Mutating an antibody Fv against a DUF2249 protein

The target is a DUF2249 domain-containing protein from Candidatus Thioglobus.

Target sequence: MQEIDVRDFPPCEPLEISLKAAQALQGVERVKIIHKQIPYPLFEMLKTQGFKYTLEEKSANLFHVIISKG

Starting Fv, with its heavy (H:) and light (L:) chains each numbered sequentially: VH: DVKLVESGGGLVKLGGSLKLSCAASGFTGLYYLDSWVRQTPEKRLELVAVIEDESGLTYYPDTVKGRFTISRDNAQNTLYLQMSSLKSEDTALYYCARFVFLLDGFEAYWGQGTTLTVSS VL: DVVMTQTPLSLPVSLGDQASISCRSSQSLDDGYGDDRLHWYLQKPGQSPKLLIYKASNRASGVPDRFSGSGSGTDFTLKISRVEAEDLGVYFCSQTRQIRPTFGGGTKLEIK

Structure prediction before any mutation:
Amino acid sequence: MQEIDVRDFPPCEPLEISLKAAQALQGVERVKIIHKQIPYPLFEMLKTQGFKYTLEEKSANLFHVIISKG
Amino acid sequence: DVKLVESGGGLVKLGGSLKLSCAASGFTGLYYLDSWVRQTPEKRLELVAVIEDESGLTYYPDTVKGRFTISRDNAQNTLYLQMSSLKSEDTALYYCARFVFLLDGFEAYWGQGTTLTVSS
Amino acid sequence: DVVMTQTPLSLPVSLGDQASISCRSSQSLDDGYGDDRLHWYLQKPGQSPKLLIYKASNRASGVPDRFSGSGSGTDFTLKISRVEAEDLGVYFCSQTRQIRPTFGGGTKLEIK
């Protein structure tokens, strides 16, 4: 499973990177995106495009979003 | 419009068990958390269980961990709280709540509450 | 866990007065998108909590403009410019910066 860390990017880039990674998924592939906060804008976009996701809070500033095609 | 209705409260002996239900109506297509929040006789609000929208991942404070279990039946649109090993400090008004998260907004829906009394 | 501390615990006022309630968090509530995930609720006697202010300063639907929220980071304030009888009850602040929400201890707004 590919992991992409977006914690240190400027405000607009984590969403764009996450969506690009999701759109590149094939078959049963999954990708983990590592965020420093709950990525609210991402969830609505993922649902709208038919992706599945899970959110896991690892610590106060460490969140894992795992994305799959569904 | 989301509507939440709790049921199942009552009087229970120390060490007993009880299951609360929350019937939800209305559709939420956005990211949300379902939860149980209790209000103590001192009027303090305490979250006792959370279940996440997609993952079904659950969280509990240490005060109830191992004794309370939140669950959700998506086919019946019903949230549950199974409580066991009840203590006097569990006496409270239990609310079912749904918190809806948006970048530009936030919504909170609360039921009317159901009362649990734990007697010695 | 994020600890929310409200002051005062009780706030007696006369109708028409301005009221001010403080809420502090043990950690920053900045959500990384320019907002603070701090919310205010009013619980009127015999009722469930109802959302007043979300994300520090935004009034929920139907909330009169005499209610205003301000602050950022760890320090937040709710103000009522002219208290009316329907404003009586207990005010709670709450954070949703973390997945598990936590609540302040409450401030009872009461006449006199």
């Amino acid at each position: 499973m590919q992991e992409i860390d977006v914690r240190d990017f400027p405000p607009c880039e984590p969403l764009e990177i996450s969506l690009k990674a999701a759109q590149a998924l094939q078959g049963v592939e999954r990708v983990k995106i590592i965020h420093k906060q709950i990525p609210y804008p991402l969830f609505e976009m993922l649902k709208t495009q038919g992706f599945k996701y899970t959110l896991e809070e690892k610590s106060a500033n460490l969140f894992h979003v795992i994305i799959s095609k569904g | 419009d989301v509507k939440l209705v709790e049921s199942g409260g009552g009087l229970v002996k120390l060490g007993g068990s009880l299951k609360l239900s929350c019937a939800a109506s209305g559709f939420t297509g956005l990211y949300y958390l379902d939860s149980w929040v209790r209000q103590t006789p001192e009027k303090r609000l305490e979250l006792v269980a959370v279940i996440e929208d997609e993952s079904g991942l659950t969280y509990y404070p240490d005060t109830v961990k191992g004794r309370f279990t939140i669950s959700r039946d998506n086919a019946q649109n019903t949230l549950y709280l199974q409580m066991s090993s009840l203590k006097s400090e569990d006496t409270a008004l239990y609310y079912c709540a749904r918190f809806v998260f948006l970048l530009d907004g936030f919504e909170a829906y609360w039921g009317q509450g159901t009362t649990l009394t734990v007697s010695s | 866990d994020v600890v929310m501390t409200q002051t005062p615990l009780s706030l007696p006022v006369s109708l028409g007065d301005q009221a001010s309630i403080s809420c502090r968090s043990s950690q920053s509530l900045d959500d990384g998108y320019g907002d603070d995930r701090l919310h205010w609720y009013l619980q009127k006697p015999g009722q469930s909590p109802k959302l007043l202010i979300y994300k520090a300063s935004n009034r929920a639907s139907g909330v009169p403009d005499r209610f205003s929220g301000s602050g950022s980071g760890t320090d937040f304030t709710l103000k009522i410019s002219r208290v009316e009888a329907e404003d009586l009850g207990v005010y709670f602040c709450s954070q949703t910066r973390q997945i598990r929400p936590t609540f302040g201890g409450g401030t009872k707004l009461e006449i006199k």

All structures and binding effects described here come from computation, not from measurement.

Gain, loss or no change from Y to T at position H:31? A predicted loss. In the starting design, which is the first baseline, this CDR-H1 tyrosine rests against the target's F43 and Y53. Threonine is probably too small to replace the ring, though the candidate has no reliable bound model to confirm this.

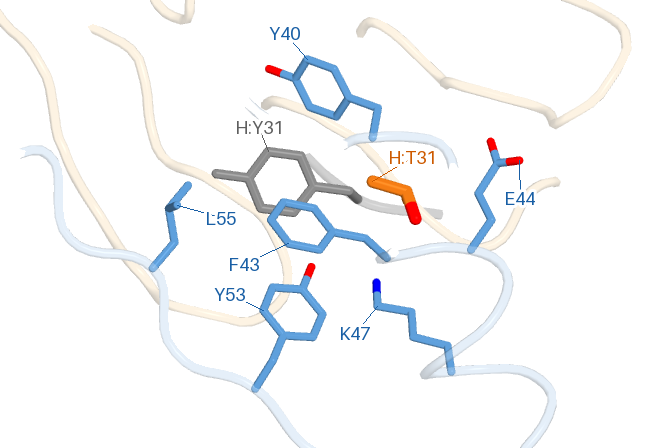
Y to T at H:31, with the old side chain in gray, the new in orange, and target residues including F43 and Y53 in blue. Only one of the repeated predictions is pictured each time, with dashes for its possible hydrogen bonds; the text follows the consensus of the predictions, so the two can differ.

How, does D to S at position H:53 change binding? It sharply erodes predicted binding. H:D53, in CDR-H2, forms a salt bridge with the target's K47. Neutral serine cannot pair charges, which may contribute, but the candidate's placement is too uncertain to tell.

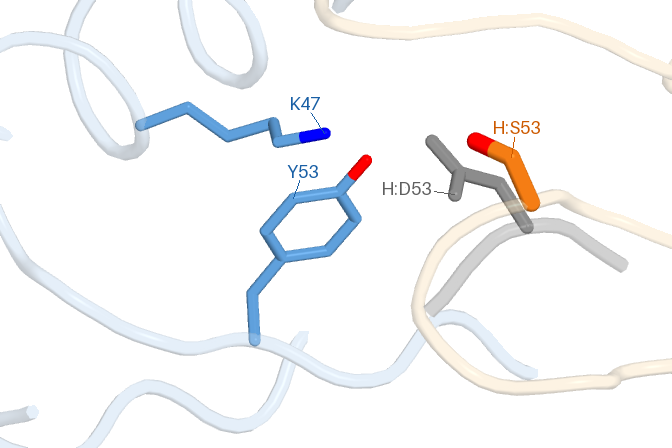
D to S at H:53, beside target K47 and Y53.

If a candidate had E to I at position H:52 and D to L at position L:31, would it lose grip? Yes, its modelled grip loosens greatly. H:E52 in CDR-H2 only grazes the target's L55, as L:D31 in CDR-L1 does the target's Q37. With both acids made hydrophobic, no convincing complex emerges. Such faint contacts do not explain the loss, and neither mutation can be singled out.

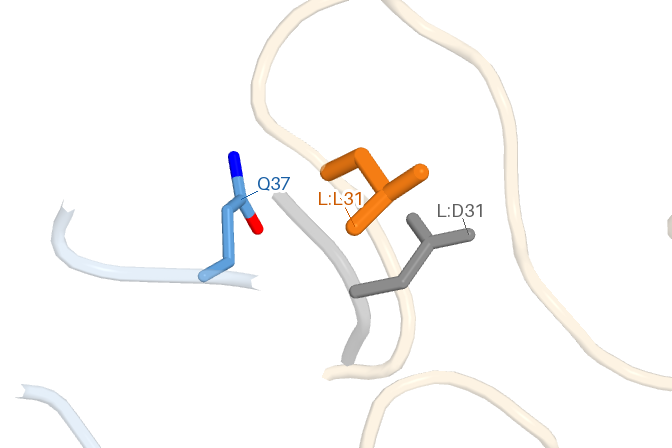
D to L at L:31, beside target Q37.

Gain, loss or no change from D to M at position H:34 with Q to L at position L:98? A predicted gain, and both enter the baseline. H:34, in CDR-H1, has no consistent target contact before or after. In CDR-L3, L:Q98 lies against the target's E57 and hydrogen-bonds to its A60 backbone, while leucine packs against both. Elsewhere, H:G29, H:Y59 and H:L103 gain contacts with the target's K47, E57 and M45, respectively. The overall fit may improve, but the credit cannot be divided.

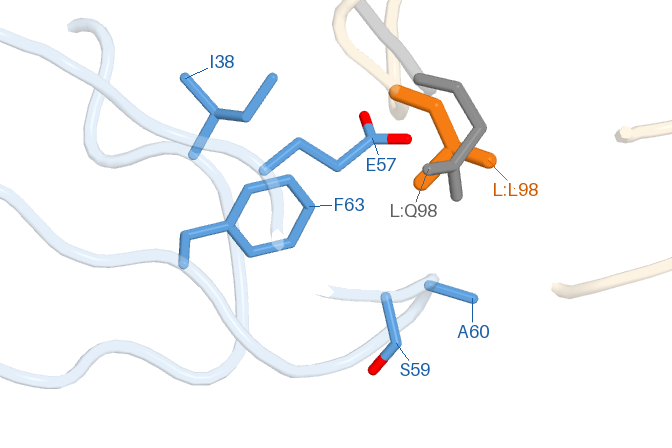
Q to L at L:98, with target residues including E57 and A60.

What do L to R at position H:57 and F to T at position H:101 together do to binding? They severely weaken it in the prediction. H:L57 in CDR-H2 meets the target's E56, and H:F101 in CDR-H3 meets its Y40. Arginine might seem suited to a nearby acid, yet the candidate cannot be placed reliably. Lost packing at either site could be responsible.

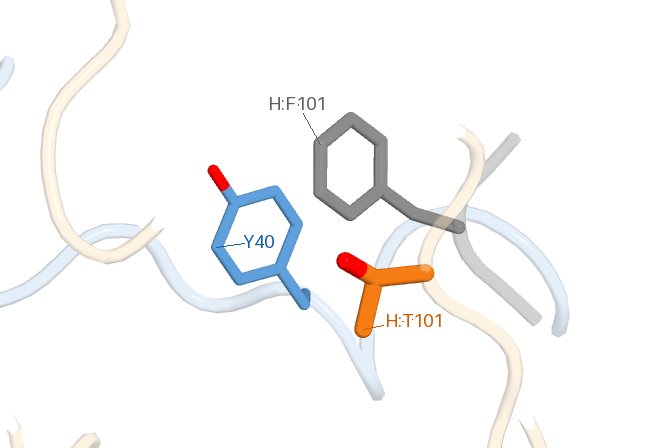
F to T at H:101 near target Y40, with the candidate overlaid on the baseline's pose.

Would Y to Q at position L:33 cost the Fv grip? Yes, its grip is expected to loosen. This CDR-L1 tyrosine sits on the target's P39 and P41, and proline rings make good partners for an aromatic face. Glutamine instead touches the target's Q37, while CDR-H2 loses contacts along the target strand from L55 to E57.

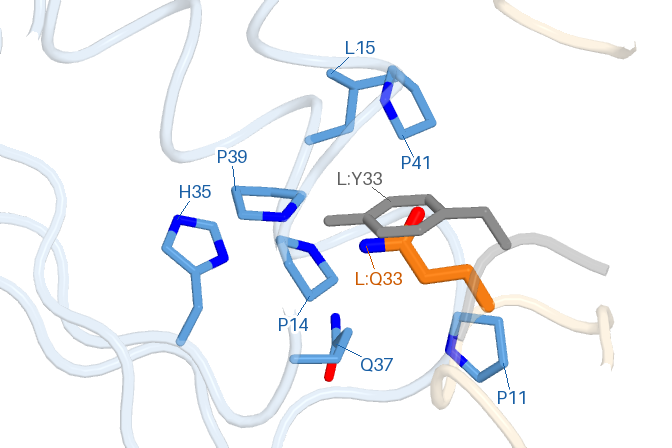
Y to Q at L:33, with target residues including Q37, P39 and P41.

Gain, loss or no change from Y to K at position L:33? A large predicted loss. A flexible, charged chain replaces the ring that covers the target's P39 and P41, and no dependable binding arrangement is found. Together with the glutamine result, this suggests that the proline patch prefers a broad, largely nonpolar partner.

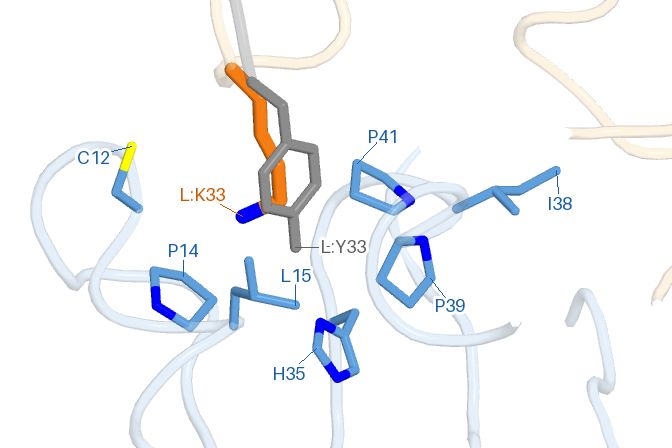
Y to K at L:33, overlaid on the baseline's pose, with target residues including P39 and P41.

Briefly, how does Y to M at position H:31 affect binding? It erodes predicted binding. In the current baseline, the tyrosine touches three target aromatics, Y40, F43 and Y53, whereas methionine holds no steady contact. The interface rearranges: among other shifts, L:R100 gains a salt bridge to the target's E57, while H:D53 loses its bridge to K47 and H:L103 lets go of E44 and M45. Hydrophobicity alone seems insufficient here.

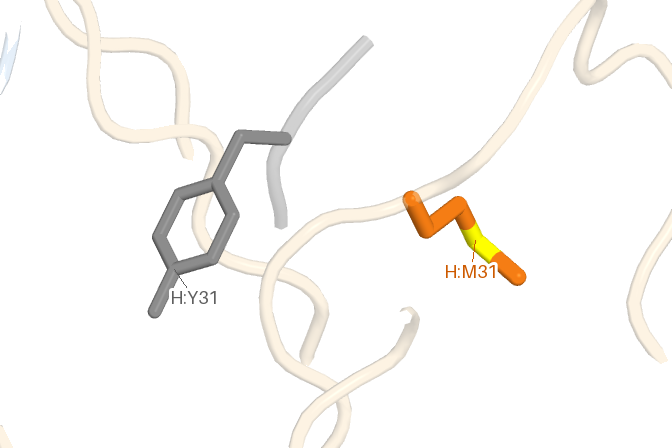
Y to M at H:31, with the old binder overlaid on the new pose and no target residue near enough to draw.

If the Fv carried L to G at position H:102, would it lose grip? No, its predicted grip tightens, and this becomes the baseline. The CDR-H3 leucine only brushes the target's E44, and glycine brushes its Y40 and E44. Shedding a little-used side chain may let the loop settle, though the contacts show no clear cause. The H:D53 bridge to the target's K47 disappears despite the gain, so that bridge alone may not explain the earlier serine result.

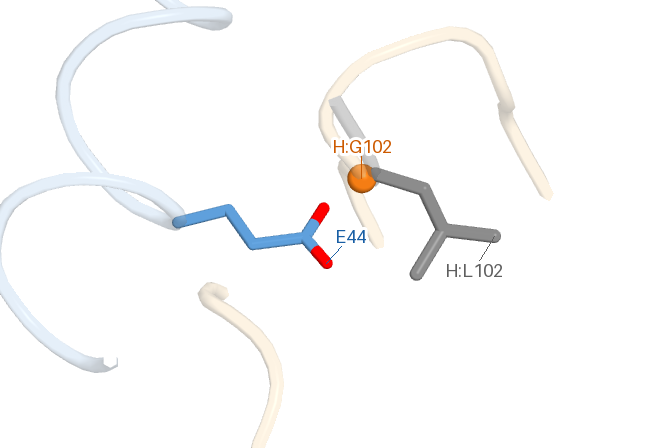
L to G at H:102, beside target E44.

Gain, loss or no change from E to D at position H:54? A computed loss. The CDR-H2 glutamate skims the target's Y53 and T54, while aspartate, one carbon shorter, skims its K47. That lysine regains the bridge with H:D53 and switches its hydrogen bond from the H:G29 backbone to that of H:L30. Charge is unchanged, so reach may matter, but these light contacts leave the cause open.

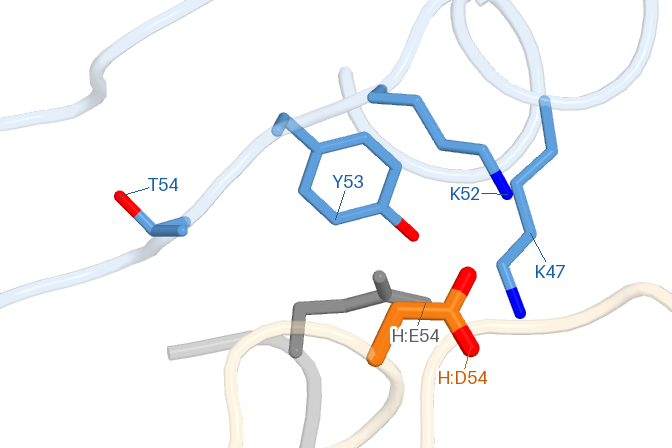
E to D at H:54, with target K47, K52, Y53 and T54.

How does binding respond to R to Q at position L:37? Predicted binding improves, and the mutation joins the baseline. Both side chains lean from CDR-L1 onto the target's Y40, so the contacts do not account for the gain. A smaller, neutral group may simply be easier to bury there.

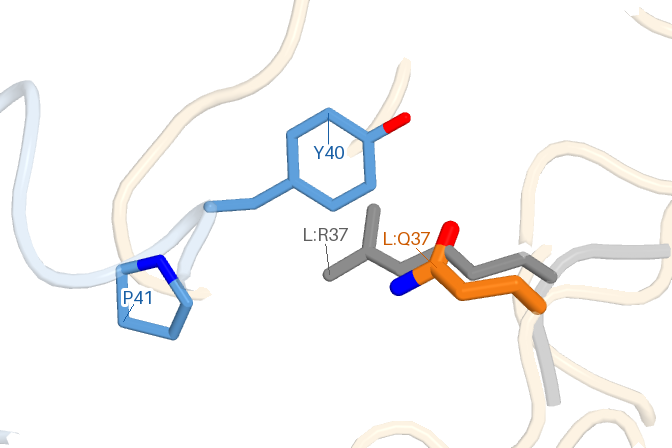
R to Q at L:37, beside target Y40 and P41.

Would a candidate with R to K at position L:97 lose its hold? Yes, its modelled hold slackens greatly. The CDR-L3 arginine hydrogen-bonds to the target's N61 and to its backbone at K36 and A60, while resting on its Q37. Lysine keeps only that last contact, and neighboring L:L98 comes off the target's E57. Positive charge apparently cannot substitute for arginine's branched array of hydrogen-bond donors.

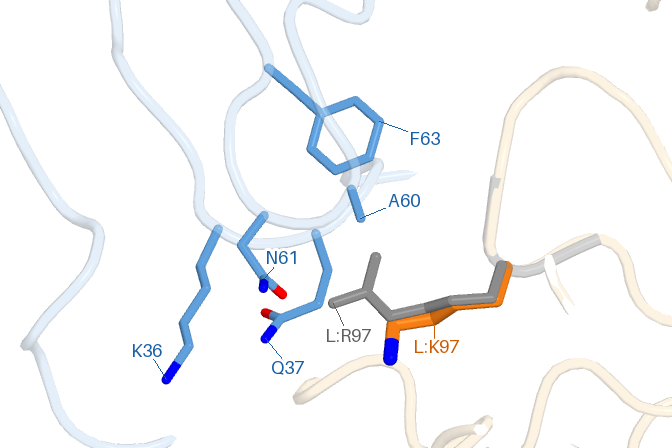
R to K at L:97, with target K36, Q37, A60, N61 and F63.

Gain, loss or no change from Y to S at position H:31? A large predicted loss. Of the target's Y40, F43 and Y53, serine reaches only F43. CDR-H2 trades contacts with the target's L55 and E56 for others with its K52 and Y53, and L:Q37 leaves the target's Y40. Like threonine and methionine, serine seems unable to span the aromatic cluster.

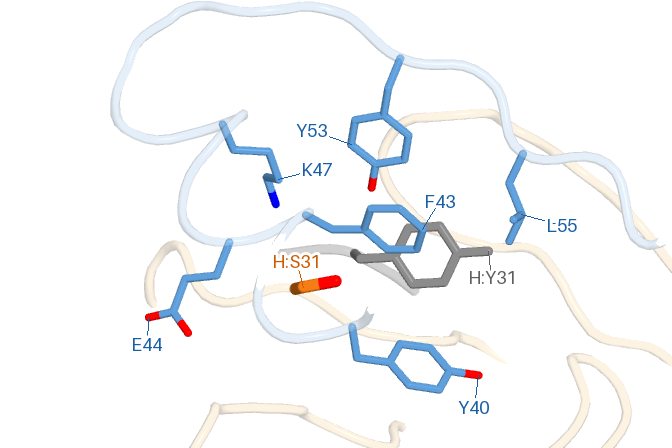
Y to S at H:31, with target residues including Y40, F43 and Y53.

In short, what does L to E at position H:30 do to binding? It weakens predicted binding. The CDR-H1 leucine lies against the target's E44, so the mutation puts one acid beside another. Repulsion probably outweighs the backbone hydrogen bond that H:E30 makes to the target's K47.

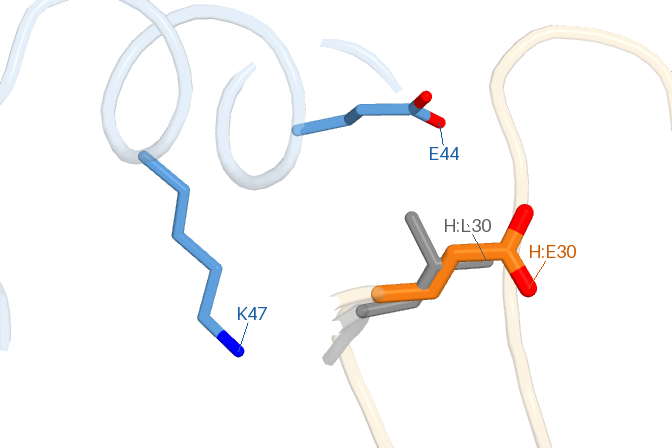
L to E at H:30, beside target E44 and K47.

If E to L at position H:52 were made, would the Fv lose grip? Yes, its predicted grip loosens greatly. In this baseline the CDR-H2 glutamate nestles against the target's L55. Leucine looks like a natural partner, yet it yields no trustworthy complex, echoing the double mutation that placed isoleucine here. The glutamate may support the loop in a way its target contact does not reveal.

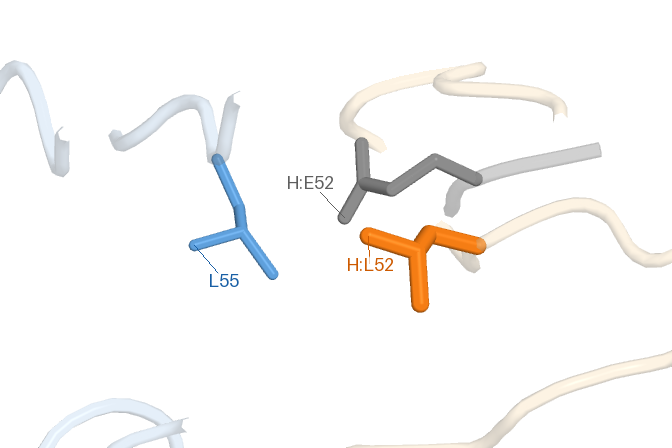
E to L at H:52, beside target L55.

The best design carries D to M at H:34, L to G at H:102, R to Q at L:37 and Q to L at L:98. It is predicted to bind far better than the start, and its interface is modelled with confidence.

Final sequence: VH: DVKLVESGGGLVKLGGSLKLSCAASGFTGLYYLMSWVRQTPEKRLELVAVIEDESGLTYYPDTVKGRFTISRDNAQNTLYLQMSSLKSEDTALYYCARFVFGLDGFEAYWGQGTTLTVSS VL: DVVMTQTPLSLPVSLGDQASISCRSSQSLDDGYGDDQLHWYLQKPGQSPKLLIYKASNRASGVPDRFSGSGSGTDFTLKISRVEAEDLGVYFCSQTRLIRPTFGGGTKLEIK

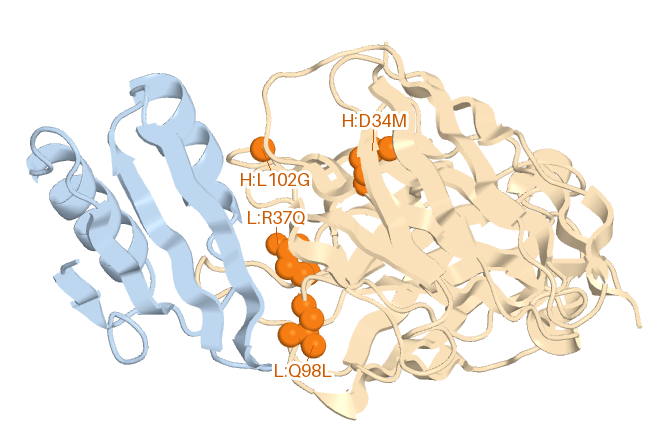
The final complex, with the target in pale blue, the binder in pale orange and the mutated side chains as orange spheres.

What does this target want from a binder? The predictions favor tyrosine at H:31 for the target's Y40, F43 and Y53, tyrosine at L:33 for its P39 and P41, and arginine at L:97 for hydrogen bonds to its K36, A60 and N61. They also favor leucine at H:30 and the acidic run H:E52, H:D53 and H:E54, facing the target's K47, Y53 and L55. Glycine suits H:102, and neutral glutamine suits L:37. H:M34 with L:L98 is supported only as a pair, as is keeping H:L57 with H:F101.

The predictions argue against removing the rings at H:31 or L:33, placing an acid at H:30 beside the target's E44, or making H:52 hydrophobic. Even swaps that preserve charge, R to K at L:97 and E to D at H:54, are expected to weaken binding.